Side-chain swaps in a minibinder for ribosome-binding factor A

The target is bacterial ribosome-binding factor A: MKPNRRIAQVNELLREEIGKILISETSDPVLMAMTVTEVRTSPDLSSAKVFIMCRQIGESEEIGTVENMDYAAEIVQKKIGSRIRLKKTPHLHFVVDQAEEQASRIEDLLNQVKDDLQDNERDSEC

The starting minibinder is: HLSDEELLRRLRREMRDYGPEPMKHLSDYEEFLRSGSQDSAARRRLKGKILFLAEKVYFAERRRDPEYAQEVLDAAIELYNN

All structures and effects described here are computed predictions, and none has been confirmed by experiment.

What does Arg63→Glu, a charge reversal in the binder's third helix, do to the starting design?

Prediction: The candidate is expected to be a weaker binder. Arg63 forms a salt bridge with target Glu12, though it also lies near the positive target Arg15. Glutamate gives up that bridge and puts a negative charge beside Glu12, which probably outweighs any relief near Arg15. The starting design remains the baseline.

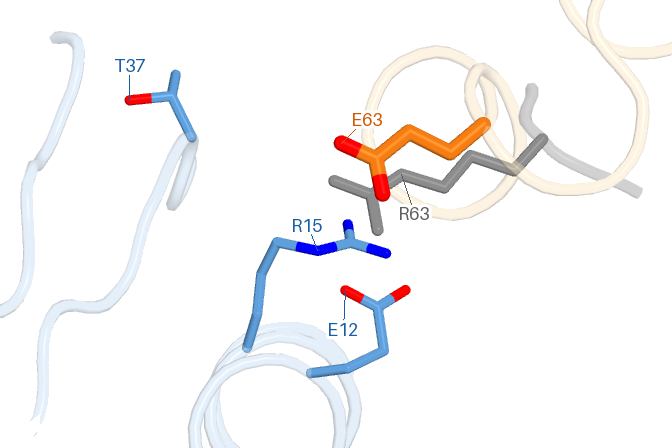
Arg63→Glu beside target Glu12, Arg15 and Thr37, with the old side chain gray, the new one orange and target residues blue. These views use one predicted model apiece and draw its polar contacts as dashes; the text counts only contacts that most of the models share.

How does the binder respond to Leu53→Val, in the same helix?

Prediction: Predicted affinity is far lower, and the swap is dropped. Leu53 rests against target Met32, whereas the valine candidate cannot be placed reliably on the target. Valine is also nonpolar, but it may be too short to reach the methionine.

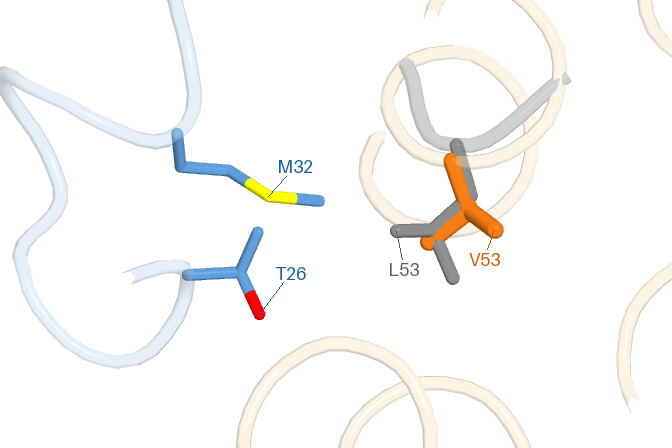
Leu53→Val, overlaid on the baseline's pose, with target Thr26 and Met32.

What follows from Tyr18→Leu, in the loop after the binder's first helix?

Prediction: This candidate underperforms in silico, so tyrosine stays. Tyr18 lies against target Lys20 and Ile23. The binding arrangement with leucine is uncertain, but a broad ring plausibly covers those side chains better than a smaller, branched group.

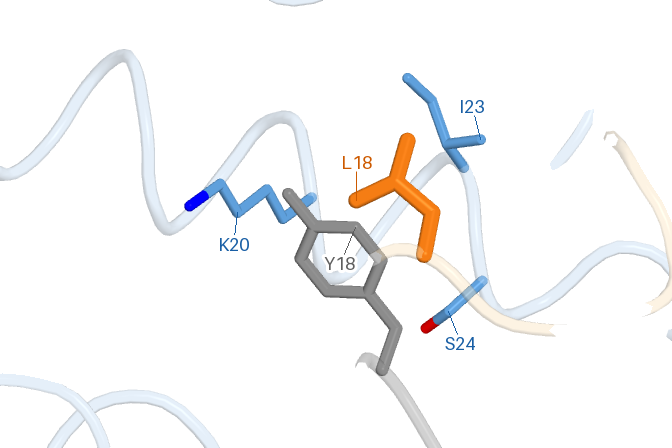
Tyr18→Leu near target Lys20, Ile23 and Ser24.

What about Glu21→Arg, in the binder's second helix?

Prediction: The predicted effect is strongly negative, and the baseline holds. Glu21 sits near target Glu25, so reversing its charge might look helpful. However, it also hydrogen bonds to the backbone of target Thr26 and Ser27 and to the Ser27 side chain. Arginine yields no dependable pose, perhaps because its side chain cannot accept hydrogen bonds as glutamate does.

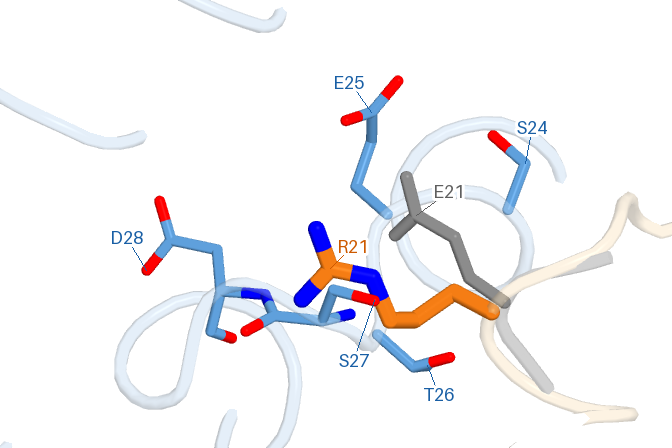
Glu21→Arg, overlaid on the baseline's pose, with target residues Ser24 through Asp28.

How does the polar swap Leu53→Asn fare in the binder's third helix?

Prediction: A much weaker binder is expected, and leucine is retained. The leucine contact with target Met32 gives way to a complex too uncertain to interpret. Asparagine is close to leucine in shape, but its amide is costly to remove from water and likely suits a methionine neighbor poorly.

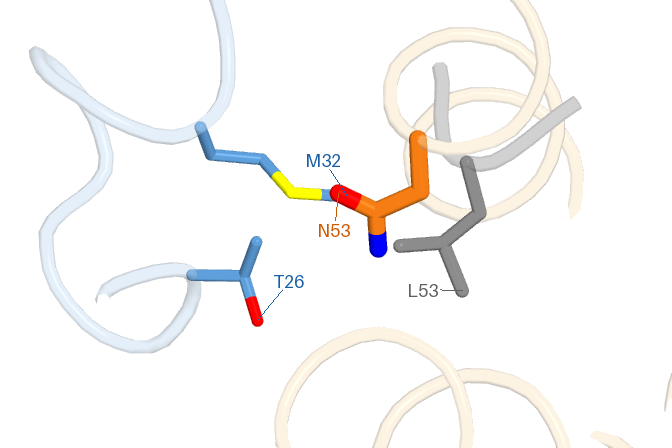
Leu53→Asn, overlaid on the baseline's pose, beside target Thr26 and Met32.

Further along that helix, what is the effect of Phe59→Val?

Prediction: Predicted affinity is lower, so the swap is set aside. Phe59 spreads over target strand residues Thr35, Thr37 and Met53 and reaches target Glu100. The valine candidate has no trustworthy placement, and its small side chain probably cannot span so wide a patch.

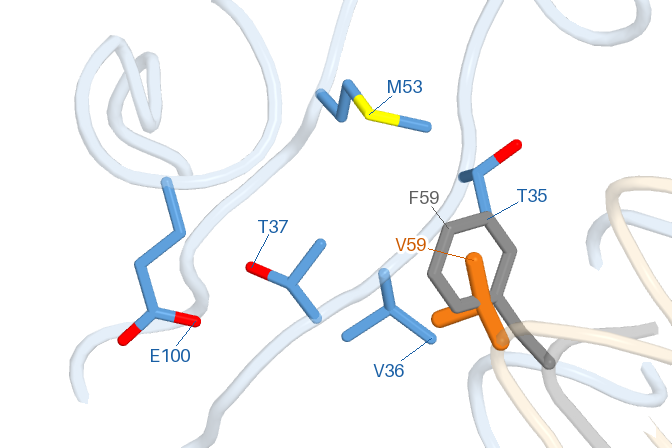
Phe59→Val with target Thr35, Thr37, Met53 and Glu100.

What happens with Pro22→Thr, early in the binder's second helix?

Prediction: The candidate underperforms by a wide margin in silico and is discarded. Pro22 only grazes target Ile23, Ser24 and Thr26, and threonine leaves the pose unresolved, so contacts do not explain the loss. Proline's rigid ring may help position its neighbor, binder Glu21.

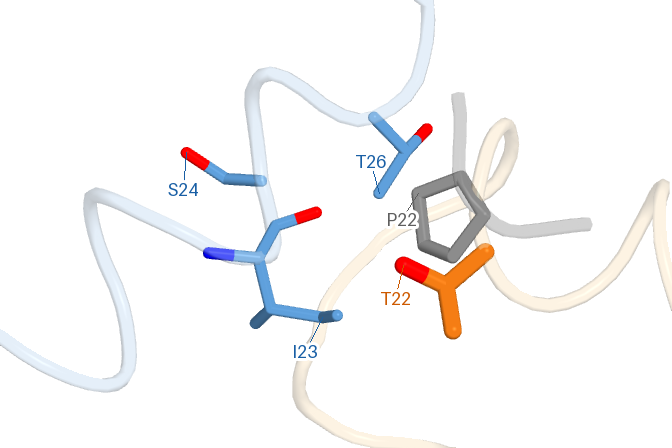
Pro22→Thr near target Ile23, Ser24 and Thr26.

What does Ala60→Val do in the binder's third helix?

Prediction: The candidate is expected to be a stronger binder. Ala60 has no lasting contact with the target, while valine settles against target Gly19 and Lys20, and its backbone hydrogen bonds to target Arg15. Glycine leaves room on a helix surface, which the extra methyl groups plausibly fill. Elsewhere, binder Lys56 gains contact with target Thr26 and binder Arg63 with target Arg15, while binder Met15 leaves target Ile23. Val60 joins the baseline.

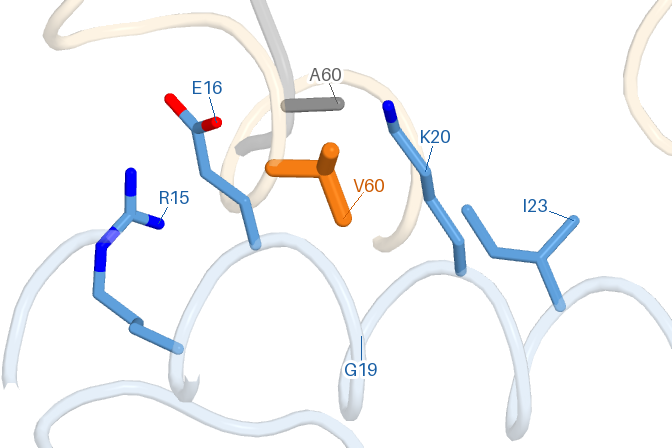
Ala60→Val with target Arg15, Gly19, Lys20 and Ile23.

With Val60 in place, how does the binder take Leu53→Ile?

Prediction: Predicted affinity is higher. In this baseline Leu53 touches target Thr26, and isoleucine reaches both Thr26 and Met32. Binder Val57 also meets target Ile23, although binder Lys56 loses its contacts with target Thr26 and Met32. Together with the valine and asparagine results, this suggests that the site favors a nonpolar group of leucine's size, with branching tuning the fit. Ile53 is carried forward.

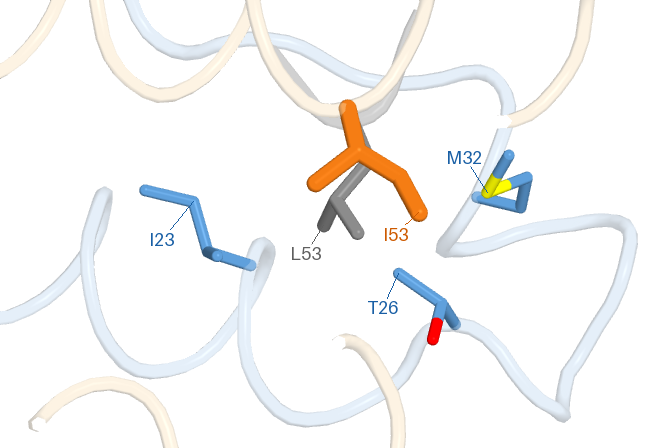
Leu53→Ile among target Ile23, Thr26 and Met32.

What does the loop swap Tyr18→Leu do on this updated baseline?

Prediction: The predicted effect is strongly negative, and Tyr18 stays. Leucine still touches target Lys20 and Ile23, but binder Glu21 loses contact with target Ser24 and Glu25, along with its hydrogen bond to the Thr26 backbone. Binder Met15 and Lys56 regain target Ile23 and Met32, respectively, without making up the difference. The ring may help seat the neighboring stretch of the binder.

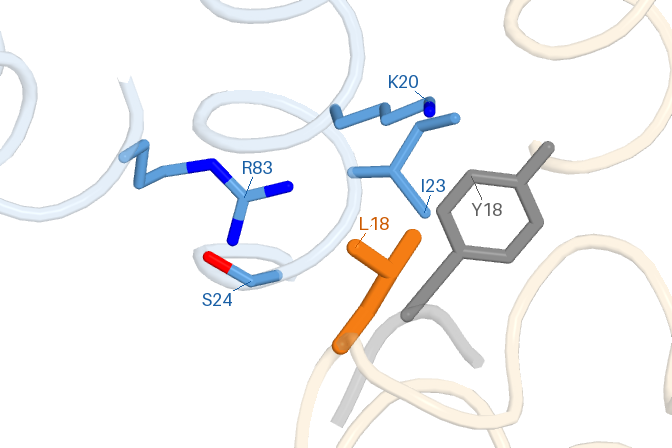
Tyr18→Leu with target Lys20, Ile23, Ser24 and Arg83.

What comes of Glu55→Arg, in the binder's third helix?

Prediction: Predicted affinity is far lower, so glutamate is kept. Binder Glu55 forms a salt bridge with target Arg55, which happens to share its number. The new arginine finds a bridge to target Glu107 and preserves contact with target Leu110, but it brings a positive charge close to target Arg55. Trading attraction for repulsion there likely dominates.

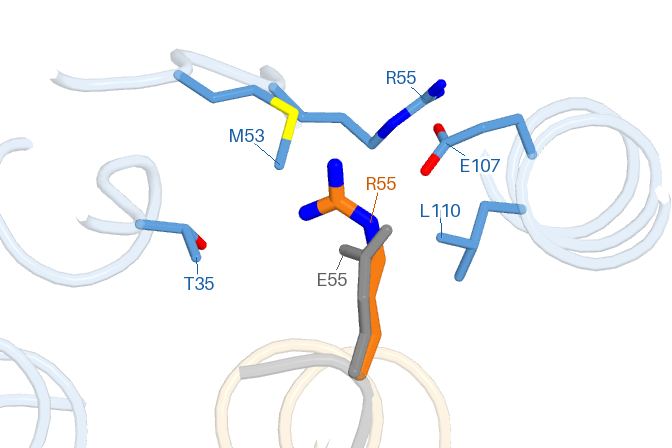
Binder Glu55→Arg beside target Arg55, Glu107 and Leu110.

Back in the binder's loop, how does Tyr18→Asn compare with the baseline?

Prediction: It is expected to be a much weaker binder and is not adopted. Asparagine keeps target Lys20 but exchanges target Ile23 for Ser24. Binder Ile53 also parts from target Thr26, and binder Val57 from target Ile23. Since both a nonpolar and a polar replacement fall short, tyrosine's large aromatic surface seems to matter.

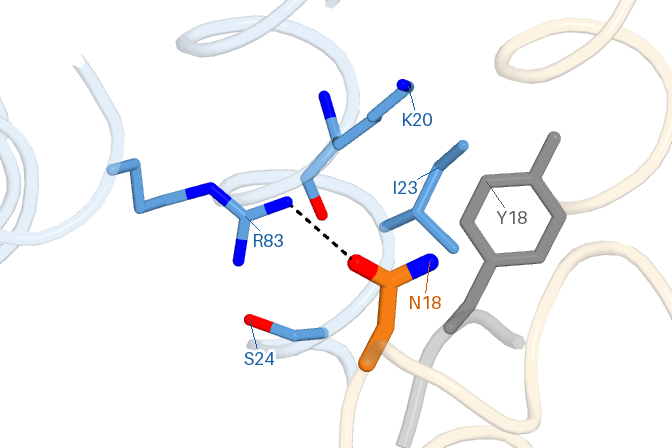
Tyr18→Asn near target Lys20, Ile23 and Ser24.

What is the result of Phe52→Leu, in the binder's third helix?

Prediction: The candidate outperforms the baseline in silico. Phe52 contacts target Met32, Ile57 and Leu110, while leucine keeps Met32 and Ile57 and trades Leu110 for target Arg55. Binder Lys49 now reaches target Ile57, and binder Lys56 recovers its packing on target Met32 and its hydrogen bond to that residue's backbone. A smaller nonpolar group may let the helix sit more snugly. Leu52 enters the baseline.

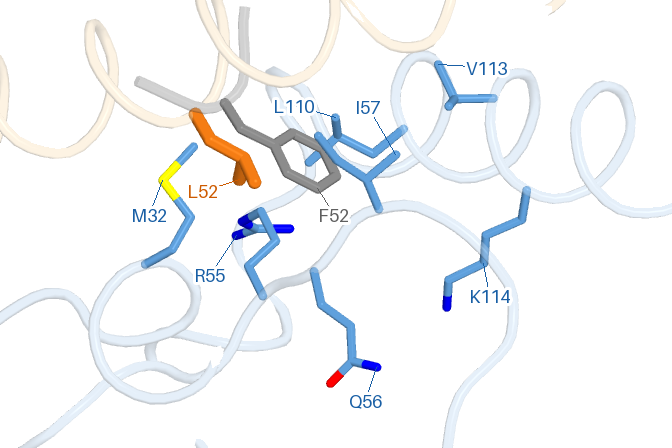
Phe52→Leu with target Met32, Arg55, Ile57 and Leu110.

One helical turn along the binder, what does Lys56→Trp bring?

Prediction: The predicted effect is large and negative, leaving the baseline as it is. Lys56 lies against target Ile23, Met32 and Thr35 and hydrogen bonds to the backbone of target Leu31, Met32 and Met34. No reliable complex emerges with tryptophan. Its bulky ring probably cannot imitate a slender chain that delivers an amino group to clustered backbone carbonyls.

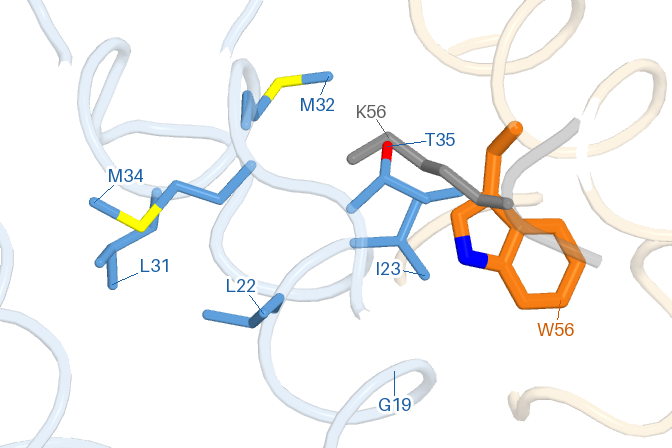
Lys56→Trp among target Ile23, Leu31, Met32, Met34 and Thr35.

Near the start of the binder's third helix, what about Ala41→Ile?

Prediction: Predicted affinity is essentially unchanged, and alanine remains. Ala41 only brushes target Leu117 and Asn120, while isoleucine makes fuller contact with Leu117. Added nonpolar contact at this apparently peripheral spot seems to count for little.

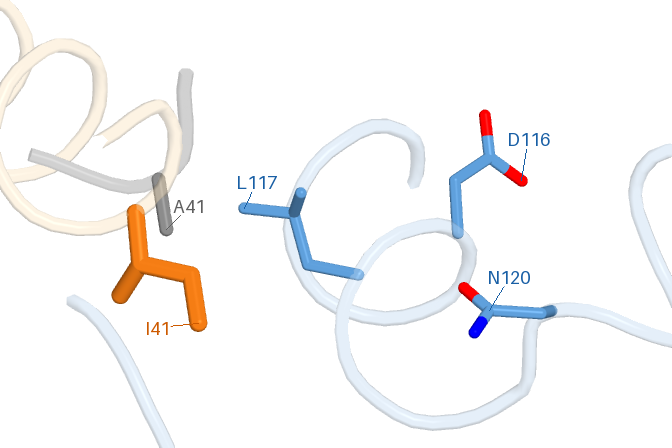
Ala41→Ile near target Asp116, Leu117 and Asn120.

How does the binder fare with Leu52→Asn?

Prediction: The candidate underperforms in silico, so Leu52 stays. Asparagine still touches target Met32 and Ile57 and adds a hydrogen bond to the Met32 backbone, but it loses target Arg55. The new bond probably does not repay the loss of leucine's nonpolar packing.

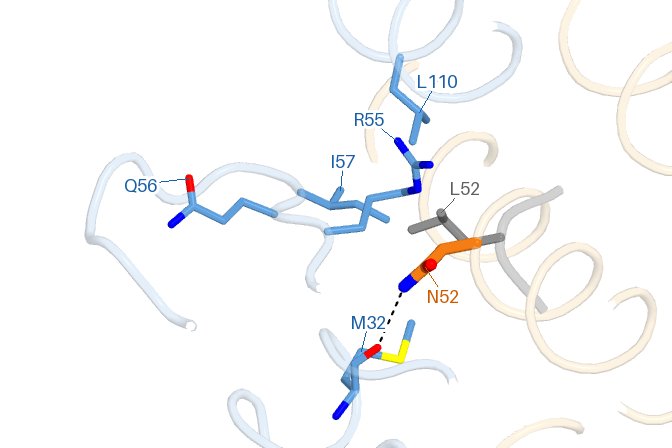
Leu52→Asn with target Met32, Arg55 and Ile57.

What does the charge reversal Arg45→Glu do, early in the binder's third helix?

Prediction: The predicted effect is about neutral, and the swap is not carried forward. Arg45 leans on target Leu117, whereas glutamate just skims target Ile57. Among other shifts, binder Arg44 loses its salt bridge with target Asp116, and binder His25 gains contact with target Met32. These changes may offset one another, or each may matter little.

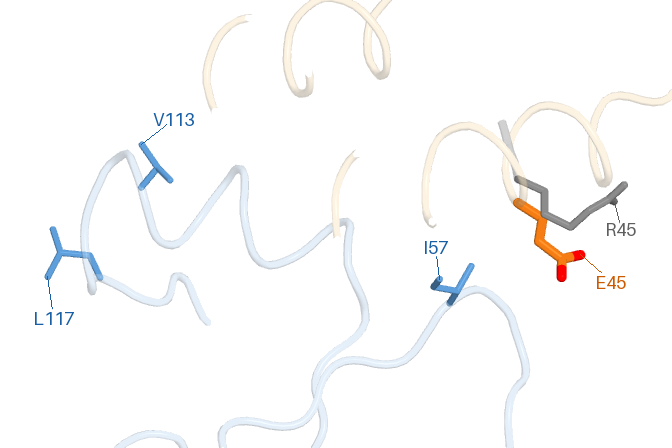
Arg45→Glu near target Ile57, Val113 and Leu117.

What happens when the binder carries Phe59→Trp?

Prediction: The candidate performs on a par with the baseline in silico, and phenylalanine is kept. Either residue covers target Thr35, Thr37 and Met53 and hydrogen bonds through its backbone to target Arg15. Tryptophan adds target Glu100, but binder Val60 loses target Ile23 and binder Arg63 no longer rests on target Arg15. Given the valine result, a broad ring appears useful, with no clear benefit from enlarging it.

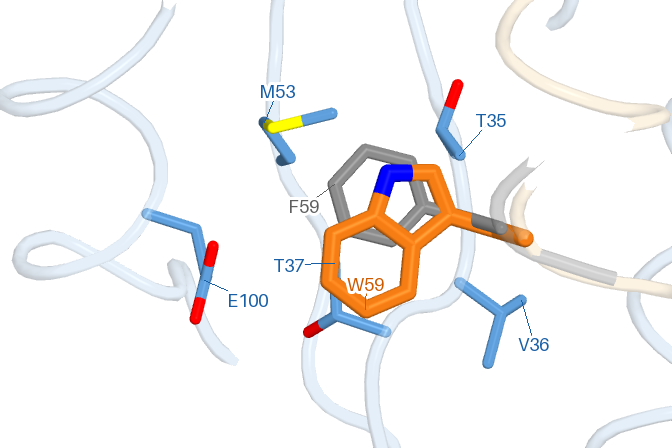
Phe59→Trp with target Thr35, Thr37, Met53 and Glu100.

The best design overall combines Phe52→Leu, Leu53→Ile and Ala60→Val, and it is expected to be a much stronger binder than the starting design.

Its sequence is: HLSDEELLRRLRREMRDYGPEPMKHLSDYEEFLRSGSQDSAARRRLKGKILLIAEKVYFVERRRDPEYAQEVLDAAIELYNN

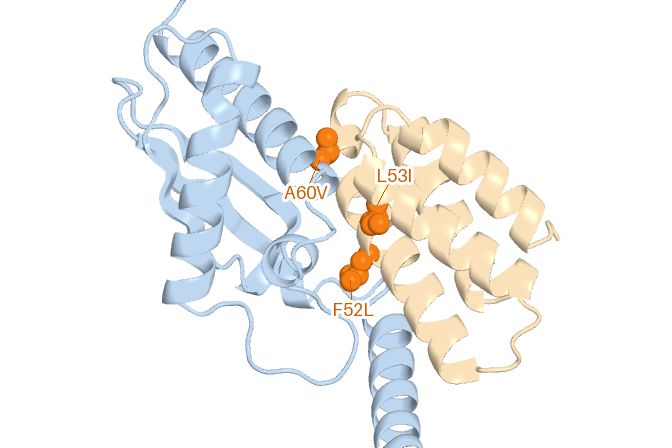
The whole final complex, with the target pale blue, the binder pale orange and the side chains from Phe52→Leu, Leu53→Ile and Ala60→Val as orange spheres.

Against this target, the predictions favor a binder whose third helix presents closely fitted nonpolar side chains: leucine at 52 and isoleucine at 53 around target Met32, valine at 60 against target Gly19 and Lys20, and an aromatic ring at 59 over target Thr35, Thr37 and Met53. They also favor precise polar partners on that helix, with binder Lys56 bonding to the target backbone around Met32, binder Glu55 paired with target Arg55, and binder Arg63 with target Glu12. In the binder's loop and second helix, they favor Tyr18 over target Lys20 and Ile23, Glu21 hydrogen bonding to target Thr26 and Ser27, and proline at 22.

The predictions disfavor charge reversals at binder positions 21, 55 and 63, asparagine at 52 or 53, smaller side chains at 18, 53 or 59, threonine at 22 and a bulky ring at 56. The swaps tried at binder positions 41 and 45, near target Leu117, make little predicted difference.